# A nanobody interface on a bacterial PTS EIIA protein

The starting design is a 124-residue nanobody (VHH) that sits against a mostly helical face of its target, a bacterial PTS EIIA type-2 domain-containing protein. All structures and binding effects here are computed, and none has been measured.

Target sequence: MRLFSLIAEDLVLLDVKAGERNSALREMVTALKRAKKISKDKELYDKLLKRENEGSTAVGGGFAIPHAKHKGIKNPVVLVALSRRGVEFHAPDGKPVRFFFFVVSHPADPGLNLRILAAIAHLLRKSSALAERLAGAETARQVLDVIRQEEESLHEG

Starting design: QVQLQESGGGLVQAGGSLRLSCTTSGRTSSIDVISWFRQAPGEEREFVGAILTFINDTYYADSVKGRFTISRDNAKNTFYLQMNSLKTEDTAVYYCAAAERLRDIFRPEYYDYWGQGTQVTVSS

Structure prediction before any mutation:
């Protein structure tokens, strides 16, 4: 499964305005609602907060993978969000998060959710240039191209 | 490259509790998932639960959900399986397993490294 194929251009948020976790998550949920992927945005937001309170989904290097299960989603959705200022997201390295892979999936399909999370983790672990290239992206298309190119280079070995 | 060692098995009465440990060593930074499987005599290995090491999400088989909890202590390179409200049906050899690449957490053939197993016996 190729991660870049799950990310539509209208699901790229180029600059999160919020500087702290809860407001940043609200911006991302609002973006999903604006793209007509969800309708019960408060329900999803509450699930995201509950998950983050169990332990930050920040994985270091400026990345986080916020995620939740939501019955209002038929097919999994991946939203990519960038933050120029950085978001205080309780990262284990103490640094702000600048890049988000926000995953929403249906609770009846845990296998697909796991495969999406695995694809993200693999990309983050293996692509040393990802953060720098994403920071230089100025359009949704450029963000998607970066992800595609970095993912393709992992397969080429 | 990764070694796993289970401990904490033993004999316990039904309704009791037991905590298993899985101590990891070697190149553990490349591990995406740590899982517990169990095997009763004459049966195949059965998925018990898993933890995704990069975000700490946990997953449990329906038969143990609400009774078993996976946790970790990074300072000790150890993962725990806390087993509460034990039933005679939980009697098995328990294995921890690790995979470098997350694929399907439920299938034993996707795991690269295995411990030797620890016996848990639940008496009525």
């Amino acid at each position: 499964m190729r991660l870049f194929s799950l990310i539509a251009e209208d699901l790229v948020l180029l600059d999160v305005k919020a500087g702290e976790r809860n407001s940043a998550l609200r911006e991302m949920v609002t973006a999903l609602k604006r793209a007509k992927k969800i309708s019960k945005d408060k329900e999803l937001y509450d699930k995201l907060l509950k998950r983050e309170n169990e332990g930050s989904t920040a994985v270091g290097g400026g990345f986080a993978i916020p995620h939740a299960k939501h019955k209002g989603i038929k097919n999994p959705v991946v939203l990519v969000a960038l933050s120029r200022r950085g978001v205080e997201f309780h990262a284990p390295d103490g640094k702000p998060v600048r890049f988000f892979f926000f995953v929403v999936s249906h609770p009846a399909d845990p296998g697909l959710n796991l495969r999406i999370l695995a694809a993200i983790a693999h990309l983050l672990r293996k692509s040393s240039a990802l953060a720098e290239r994403l920071a230089g992206a100025e359009t949704a298309r450029q963000v998607l191209d970066v992800i595609r190119q970095e993912e393709e280079s992992l397969h080429e070995g | 490259q990764v070694q796993l060692q289970e401990s904490g098995g033993g004999l316990v009465q039904a309704g009791g509790s037991l905590r298993l440990s899985c101590t990891t060593s070697g190149r553990t930074s490349s591990i995406d998932v740590i899982s517990w499987f169990r095997q009763a005599p004459g049966e195949e290995r059965e998925f018990v639960g898993a933890i995704l090491t990069f975000i700490n999400d946990t997953y449990y088989a329906d038969s143990v959900k609400g009774r078993f909890t996976i946790s970790r202590d990074n300072a000790k390179n150890t993962f725990y399986l806390q087993m509460n409200s034990l039933k005679t049906e939980d009697t098995a050899v328990y294995y921890c397993a690790a995979a470098e690449r997350l694929r399907d957490i439920f299938r034993p053939e996707y795991y690269d490294y295995w411990g030797q197993g620890t016996q848990v016996t639940v008496s009525s």

Numbering runs sequentially along each chain and follows no antibody scheme. Binder residues L52, Y59, L102 and I105 gather around target L114, while F54 lies against target I65, L117 and A121. Binder I55 touches target L117 and makes a backbone hydrogen bond to target R51. On that side, D57 in CDR2 forms a salt bridge with target R51 and a hydrogen bond with target H67. On the other, D32 in CDR1 pairs with target R125, and R101 in CDR3 rests on target H122.

Each round changes the best binder so far, called the template, and is compared with it.

## The R125 edge and the surrounding loops

Round 1 changes D to N at position 104, which is predicted to be harmless but no help. Neither side chain holds a lasting contact with the target from this CDR3 position, and the starting design remains the template.

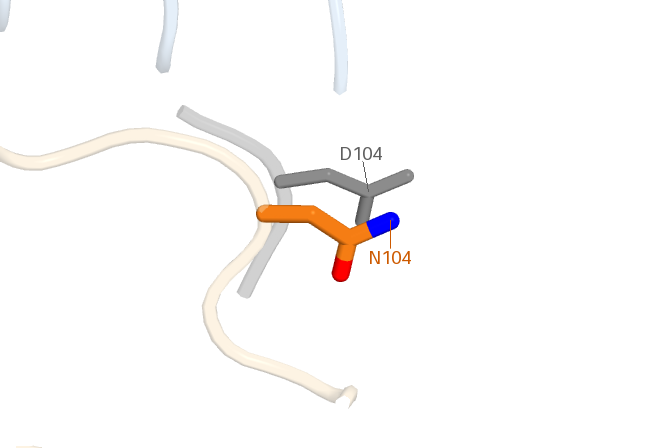
D to N at position 104, with the old side chain gray and the new one orange; target residues, blue in the close-ups, are too distant to appear here. Each close-up shows one of several predicted models, with close polar atoms joined by dashes; only those that persist from model to model count as bonds in the text.

Round 2 combines D to Y at position 32 with F to A at position 54, for a large predicted loss. Y32 trades the salt bridge for packing against target R125 and H122 and a hydrogen bond to the histidine. A54 only grazes the surface that the phenyl ring covers, and the binder shifts. Lost charge pairing and lost hydrophobic bulk may both contribute.

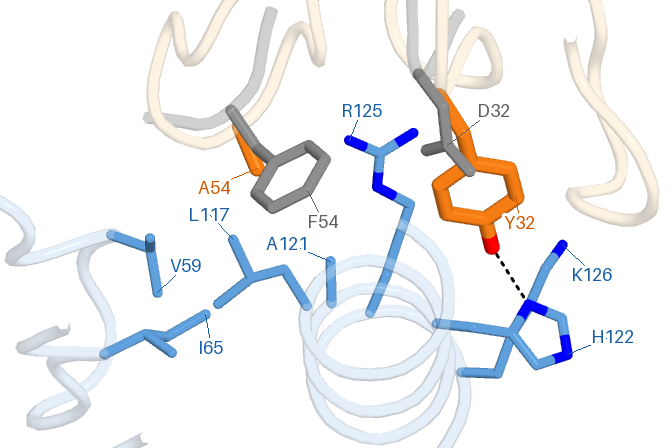
F to A at position 54 and D to Y at position 32, with target residues including I65, L117, A121, H122 and R125.

In round 3, I to Y at position 31 and R to S at position 101 are together expected to reduce affinity. Y31 gives up a faint contact with target R125, and the short serine no longer reaches target H122. The latter looks more important, but the changes are not tested separately.

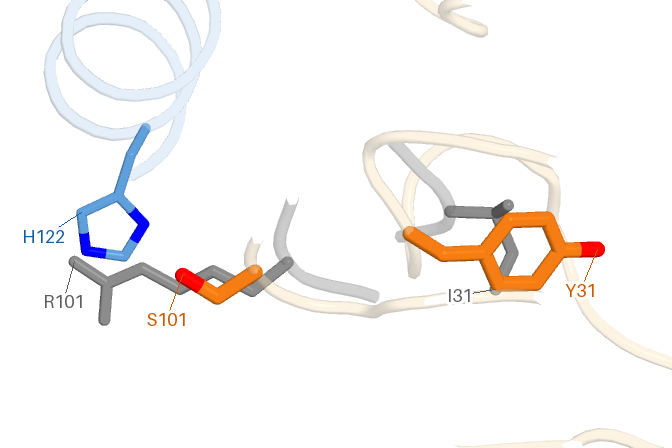
R to S at position 101 and I to Y at position 31, with target H122.

Round 4, D to K at position 32, is expected to hurt badly. A positive charge now sits beside target R125 in place of the salt bridge, and binder F54 and R101 lose their packing with target I65 and H122, respectively. Repulsion probably unsettles this whole edge.

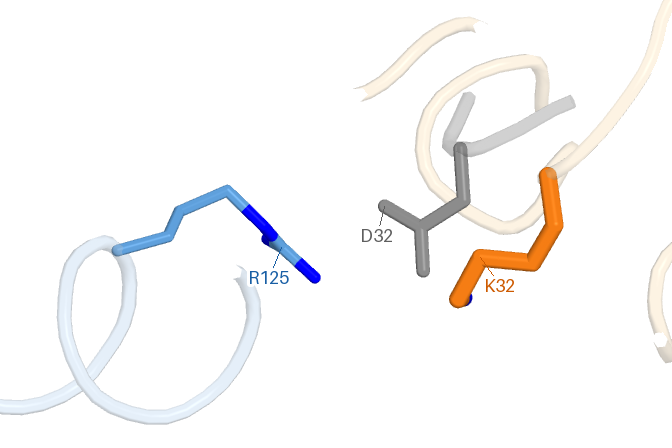
D to K at position 32, with target R125.

Round 5 changes S to N at position 29 and leaves predicted affinity about the same. Both small polar residues merely brush target R125, so there seems little to gain or lose. The template keeps its serine.

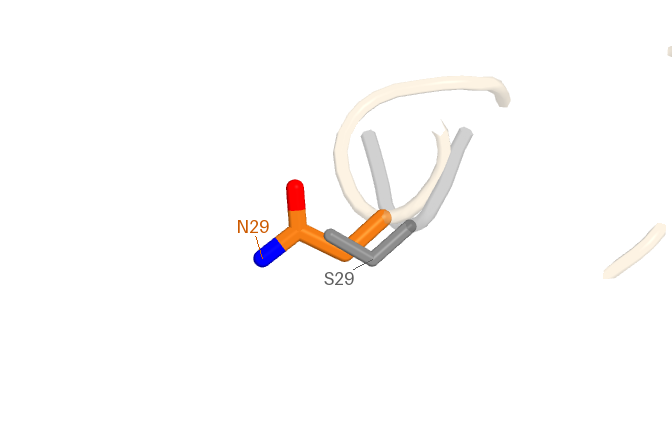
S to N at position 29, with no target residue near enough to draw.

## CDR2, the R51 edge and the hydrophobic centre

Round 6 changes D to T at position 57, a predicted loss. Threonine hydrogen-bonds to target R51 and H67 and still lies against the histidine, but it cannot form a salt bridge. This suggests that the charge adds something neutral hydrogen bonds do not replace.

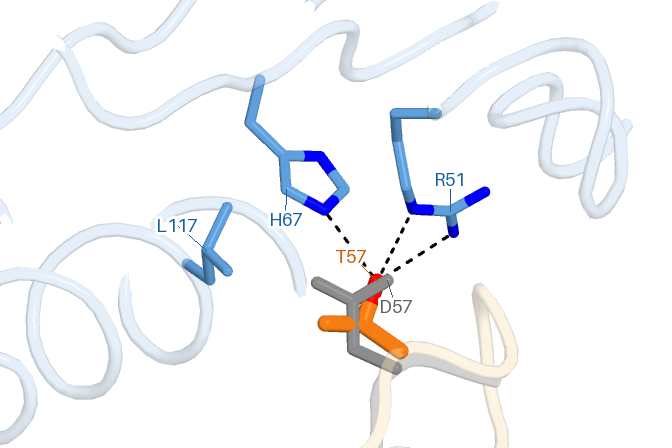
D to T at position 57, with target R51, H67 and L117.

Round 7 brings L to M at position 52, D to P at position 57 and R to H at position 101. The set is predicted to be very harmful. The binder cannot be placed reliably, so its new contacts are unknown. The old residues engage target L114, R51, H67 and H122, and proline both removes a charge and constrains the backbone, but no single change can be blamed.

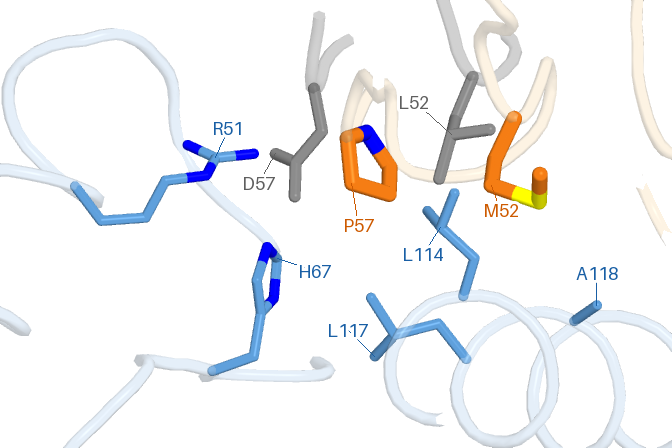
D to P at position 57 and L to M at position 52, with target R51, H67, L114, L117 and A118.

In round 8, L to K at position 52 is expected to reduce affinity sharply. Again no dependable binding pose emerges. The original leucine rests on target L114, so the likely cost is that of forcing a charge into a hydrophobic contact.

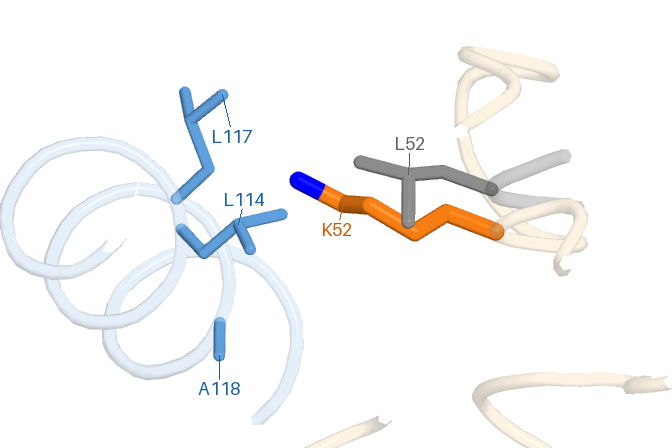
L to K at position 52, with target L114, L117 and A118.

Round 9 changes D to Q at position 32, F to L at position 54 and R to W at position 103, and is expected to hurt. Q32 touches target R125 without a salt bridge. L54 keeps target A121 but exchanges target I65 and L117 for V59 and R125, while W103 finds no stable partner. Binder R101 and L102 also lose packing, so the cost may be spread widely.

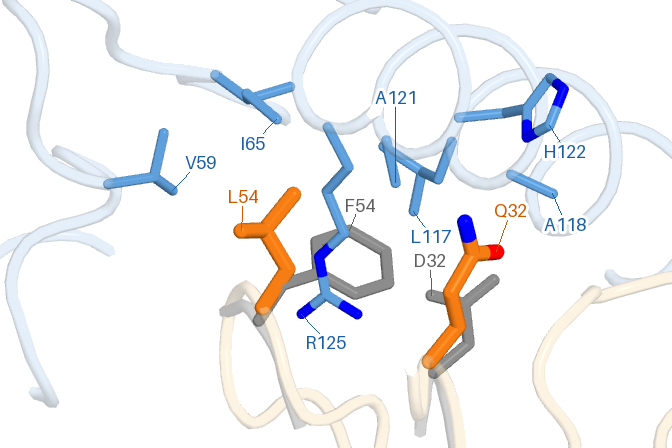
F to L at position 54 and D to Q at position 32, with target residues including V59, I65, L117, A121 and R125.

Round 10, Y to M at position 59, is a predicted gain. Where tyrosine leans on target L114, methionine settles against target P110. Binder L52 picks up target L117 and L102 picks up target R115, although I105 loosens from target L114. The slimmer, flexible side chain may let its neighbours seat better. This design becomes the template.

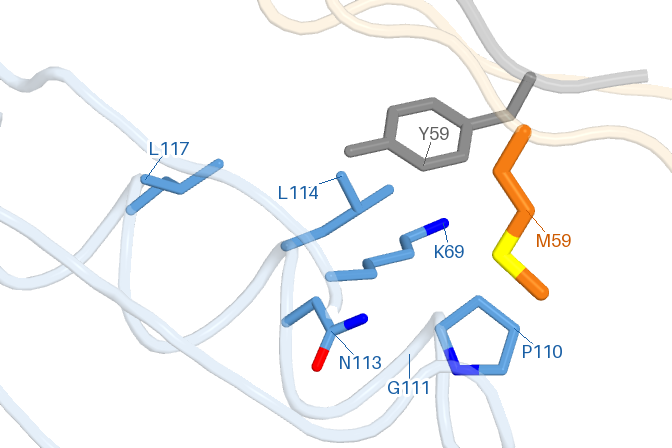
Y to M at position 59, with target residues including P110, G111, L114 and L117.

## CDR3 and the polar rim

Round 11 joins D to E at position 57, R to S at position 103 and R to L at position 107, giving a large predicted loss. E57 keeps the bonds to target R51 and H67 and adds packing with target L117. Position 103 still skims target R115, and position 107 has no lasting contact either way. The contacts do not explain this result.

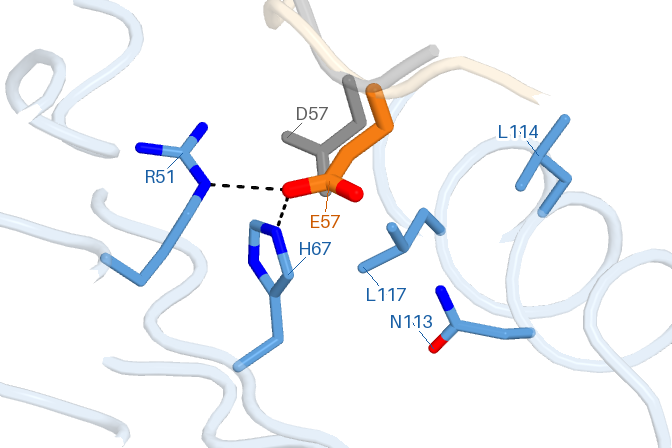
D to E at position 57, with target residues including R51, H67 and L117.

Round 12 changes N to G at position 56, D to N at position 104 and I to S at position 105, and is expected to enhance affinity. N104 gains a backbone hydrogen bond to target R115, position 105 moves its light touch from target L114 to R115, and position 56 stays out of contact. Binder M59 and F106 now meet target G111 and D57 meets target L117, while F54 leaves target I65. Since N104 alone is neutral in round 1, the benefit may depend on the surrounding changes reshaping the loops. All three enter the template.

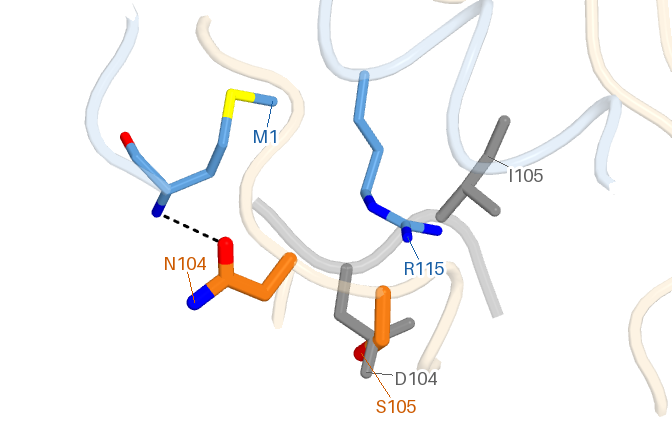
D to N at position 104 and I to S at position 105, with target M1 and R115 and the old binder overlaid on the new pose.

In round 13, D to Y at position 32 with T to R at position 58 is predicted to be harmful. Tyrosine again hydrogen-bonds to target H122 and lies against target R125, at the price of the salt bridge. Position 58 remains at the fringe of target L114, which makes the lost charge pair the likelier cause.

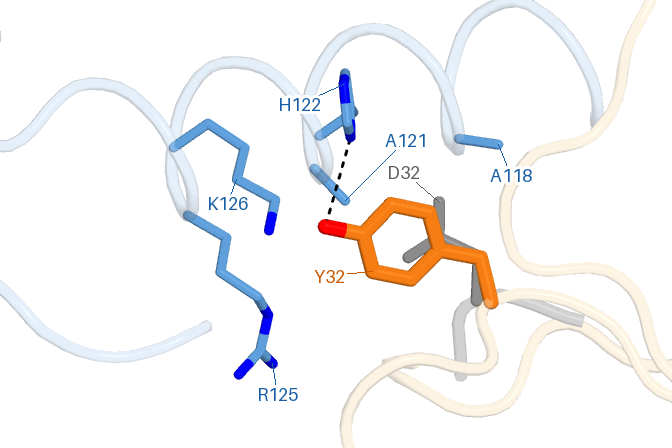
D to Y at position 32, with target residues including H122 and R125.

Round 14 pairs D to K at position 32 with I to M at position 55, and the predicted loss is large. Lysine again faces the like charge of target R125. M55 reaches target I65 but lacks isoleucine's backbone hydrogen bond to target R51 and its contact with target L117. Given round 4, lysine could account for the outcome, leaving methionine's effect uncertain.

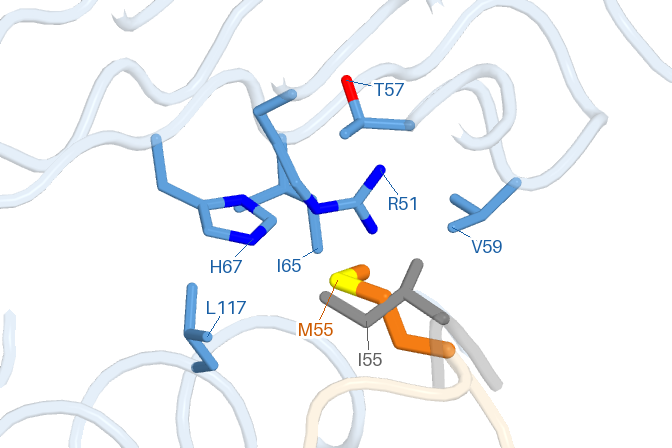
I to M at position 55, with target residues including R51, I65 and L117.

## Around target L114 and behind the contact surface

Round 15, A to M at position 50, is expected to reduce affinity. Methionine packs against target L114, which alanine hardly reaches, but binder N104 loses its hydrogen bond to target R115, D57 leaves target L117 and F106 leaves target G111. The added bulk seems to prop its neighbours away from the surface.

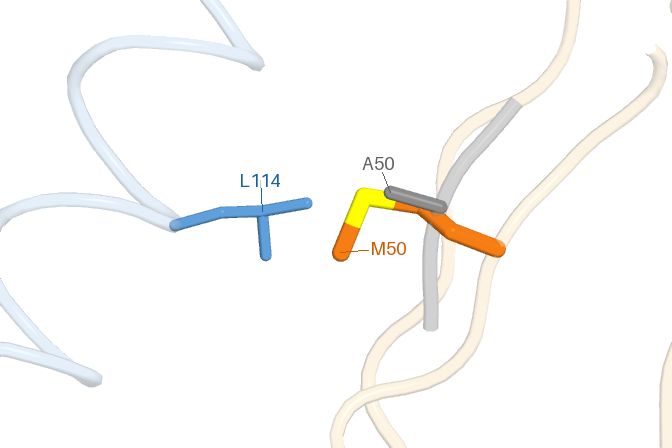
A to M at position 50, with target L114.

Round 16 changes L to V at position 52 and T to A at position 58, with no real predicted gain or loss. Valine keeps target L114 and exchanges target L117 for A118, while position 58 stays marginal. CDR1 gains hydrogen bonds to target H122 and R125 as binder F54 and M59 lose some packing. These shifts appear to cancel, and the template is unchanged.

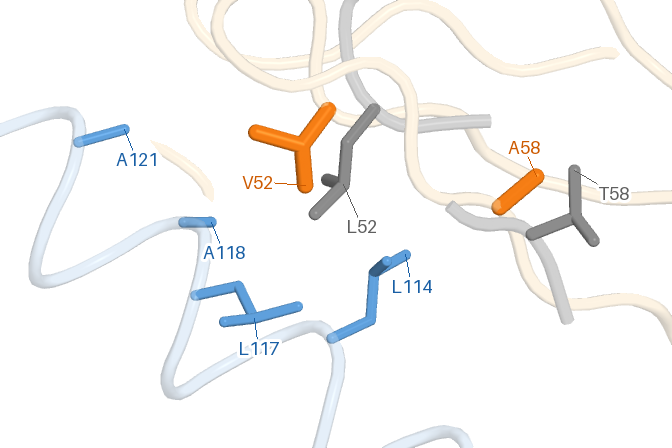
L to V at position 52 and T to A at position 58, with target L114, L117, A118 and A121.

In round 17, A to M at position 99 and Y to E at position 110 are expected to help. Neither position steadily touches the target before or after, though binder I55 gains contact with target I65. An indirect effect on CDR3 shape or overall charge is possible, but the contacts offer little explanation. Both changes are carried forward.

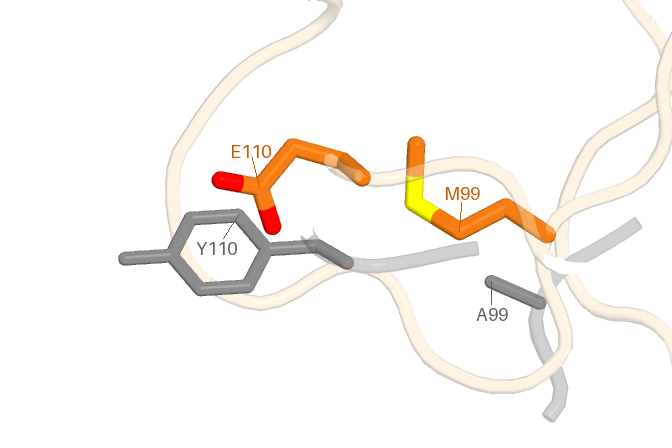
A to M at position 99 and Y to E at position 110, with no target residue near enough to draw.

Round 18 changes M to Y at position 59 and N to D at position 104, a predicted loss. Tyrosine touches only target L114, whereas methionine in the template also covers target P110 and G111. D104 replaces the backbone hydrogen bond to target R115 with a salt bridge and adds packing, yet binder L52, F54 and I55 each lose a contact, with I55 gaining target L117 instead. Poorer seating of CDR2 may outweigh the new charge pair, consistent with round 10. The template keeps M59 and N104.

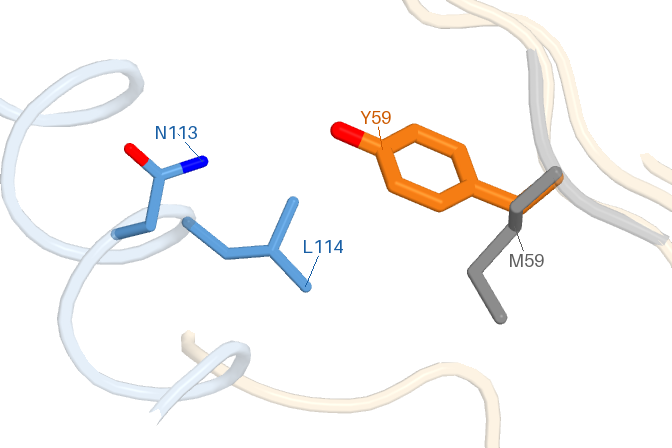
M to Y at position 59, with target N113 and L114 and the old binder overlaid on the new pose.

## The interface as a whole

The best design is the template from round 17. It carries M59 from round 10, G56, N104 and S105 from round 12, and M99 and E110 from round 17. It represents a large predicted gain over the start, and its interface is modelled with confidence.

Final design: QVQLQESGGGLVQAGGSLRLSCTTSGRTSSIDVISWFRQAPGEEREFVGAILTFIGDTMYADSVKGRFTISRDNAKNTFYLQMNSLKTEDTAVYYCAAMERLRNSFRPEEYDYWGQGTQVTVSS

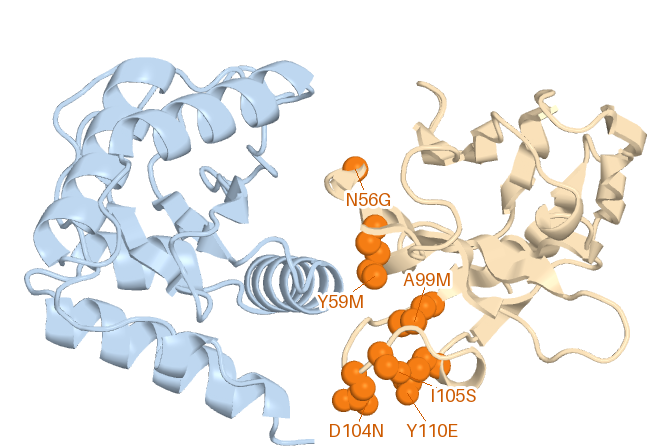
The whole final complex, with the target pale blue, the binder pale orange and side chains that differ from the start as orange spheres.

The predictions favor a hydrophobic centre flanked by acidic residues. Binder D32 pairs with target R125, and D57 with target R51 and H67. Every variant replacing either aspartate fares worse, including the single changes to lysine at 32 and threonine at 57.

Between them, binder L52, F54, I55 and L102 cover target L114, L117, A118, A121 and I65. Position 52 appears to need a nonpolar side chain, with valine tolerated alongside A58. Phenylalanine is the best-supported choice at 54, although smaller residues are tried only in combinations. At 59, methionine is favored over tyrosine and joins F106 near target G111. In CDR3, R101 holds target H122, while R103 and N104 make backbone hydrogen bonds to target R115. G56 and S105 with N104, and M99 with E110, are supported only as groups.

The predictions argue against a positive charge facing target R125, lysine in the hydrophobic centre, neutral replacements for the flanking acids, and extra bulk at binder position 50. They favor side chains that let the neighbouring loops stay seated over those that add a contact at their neighbours' expense.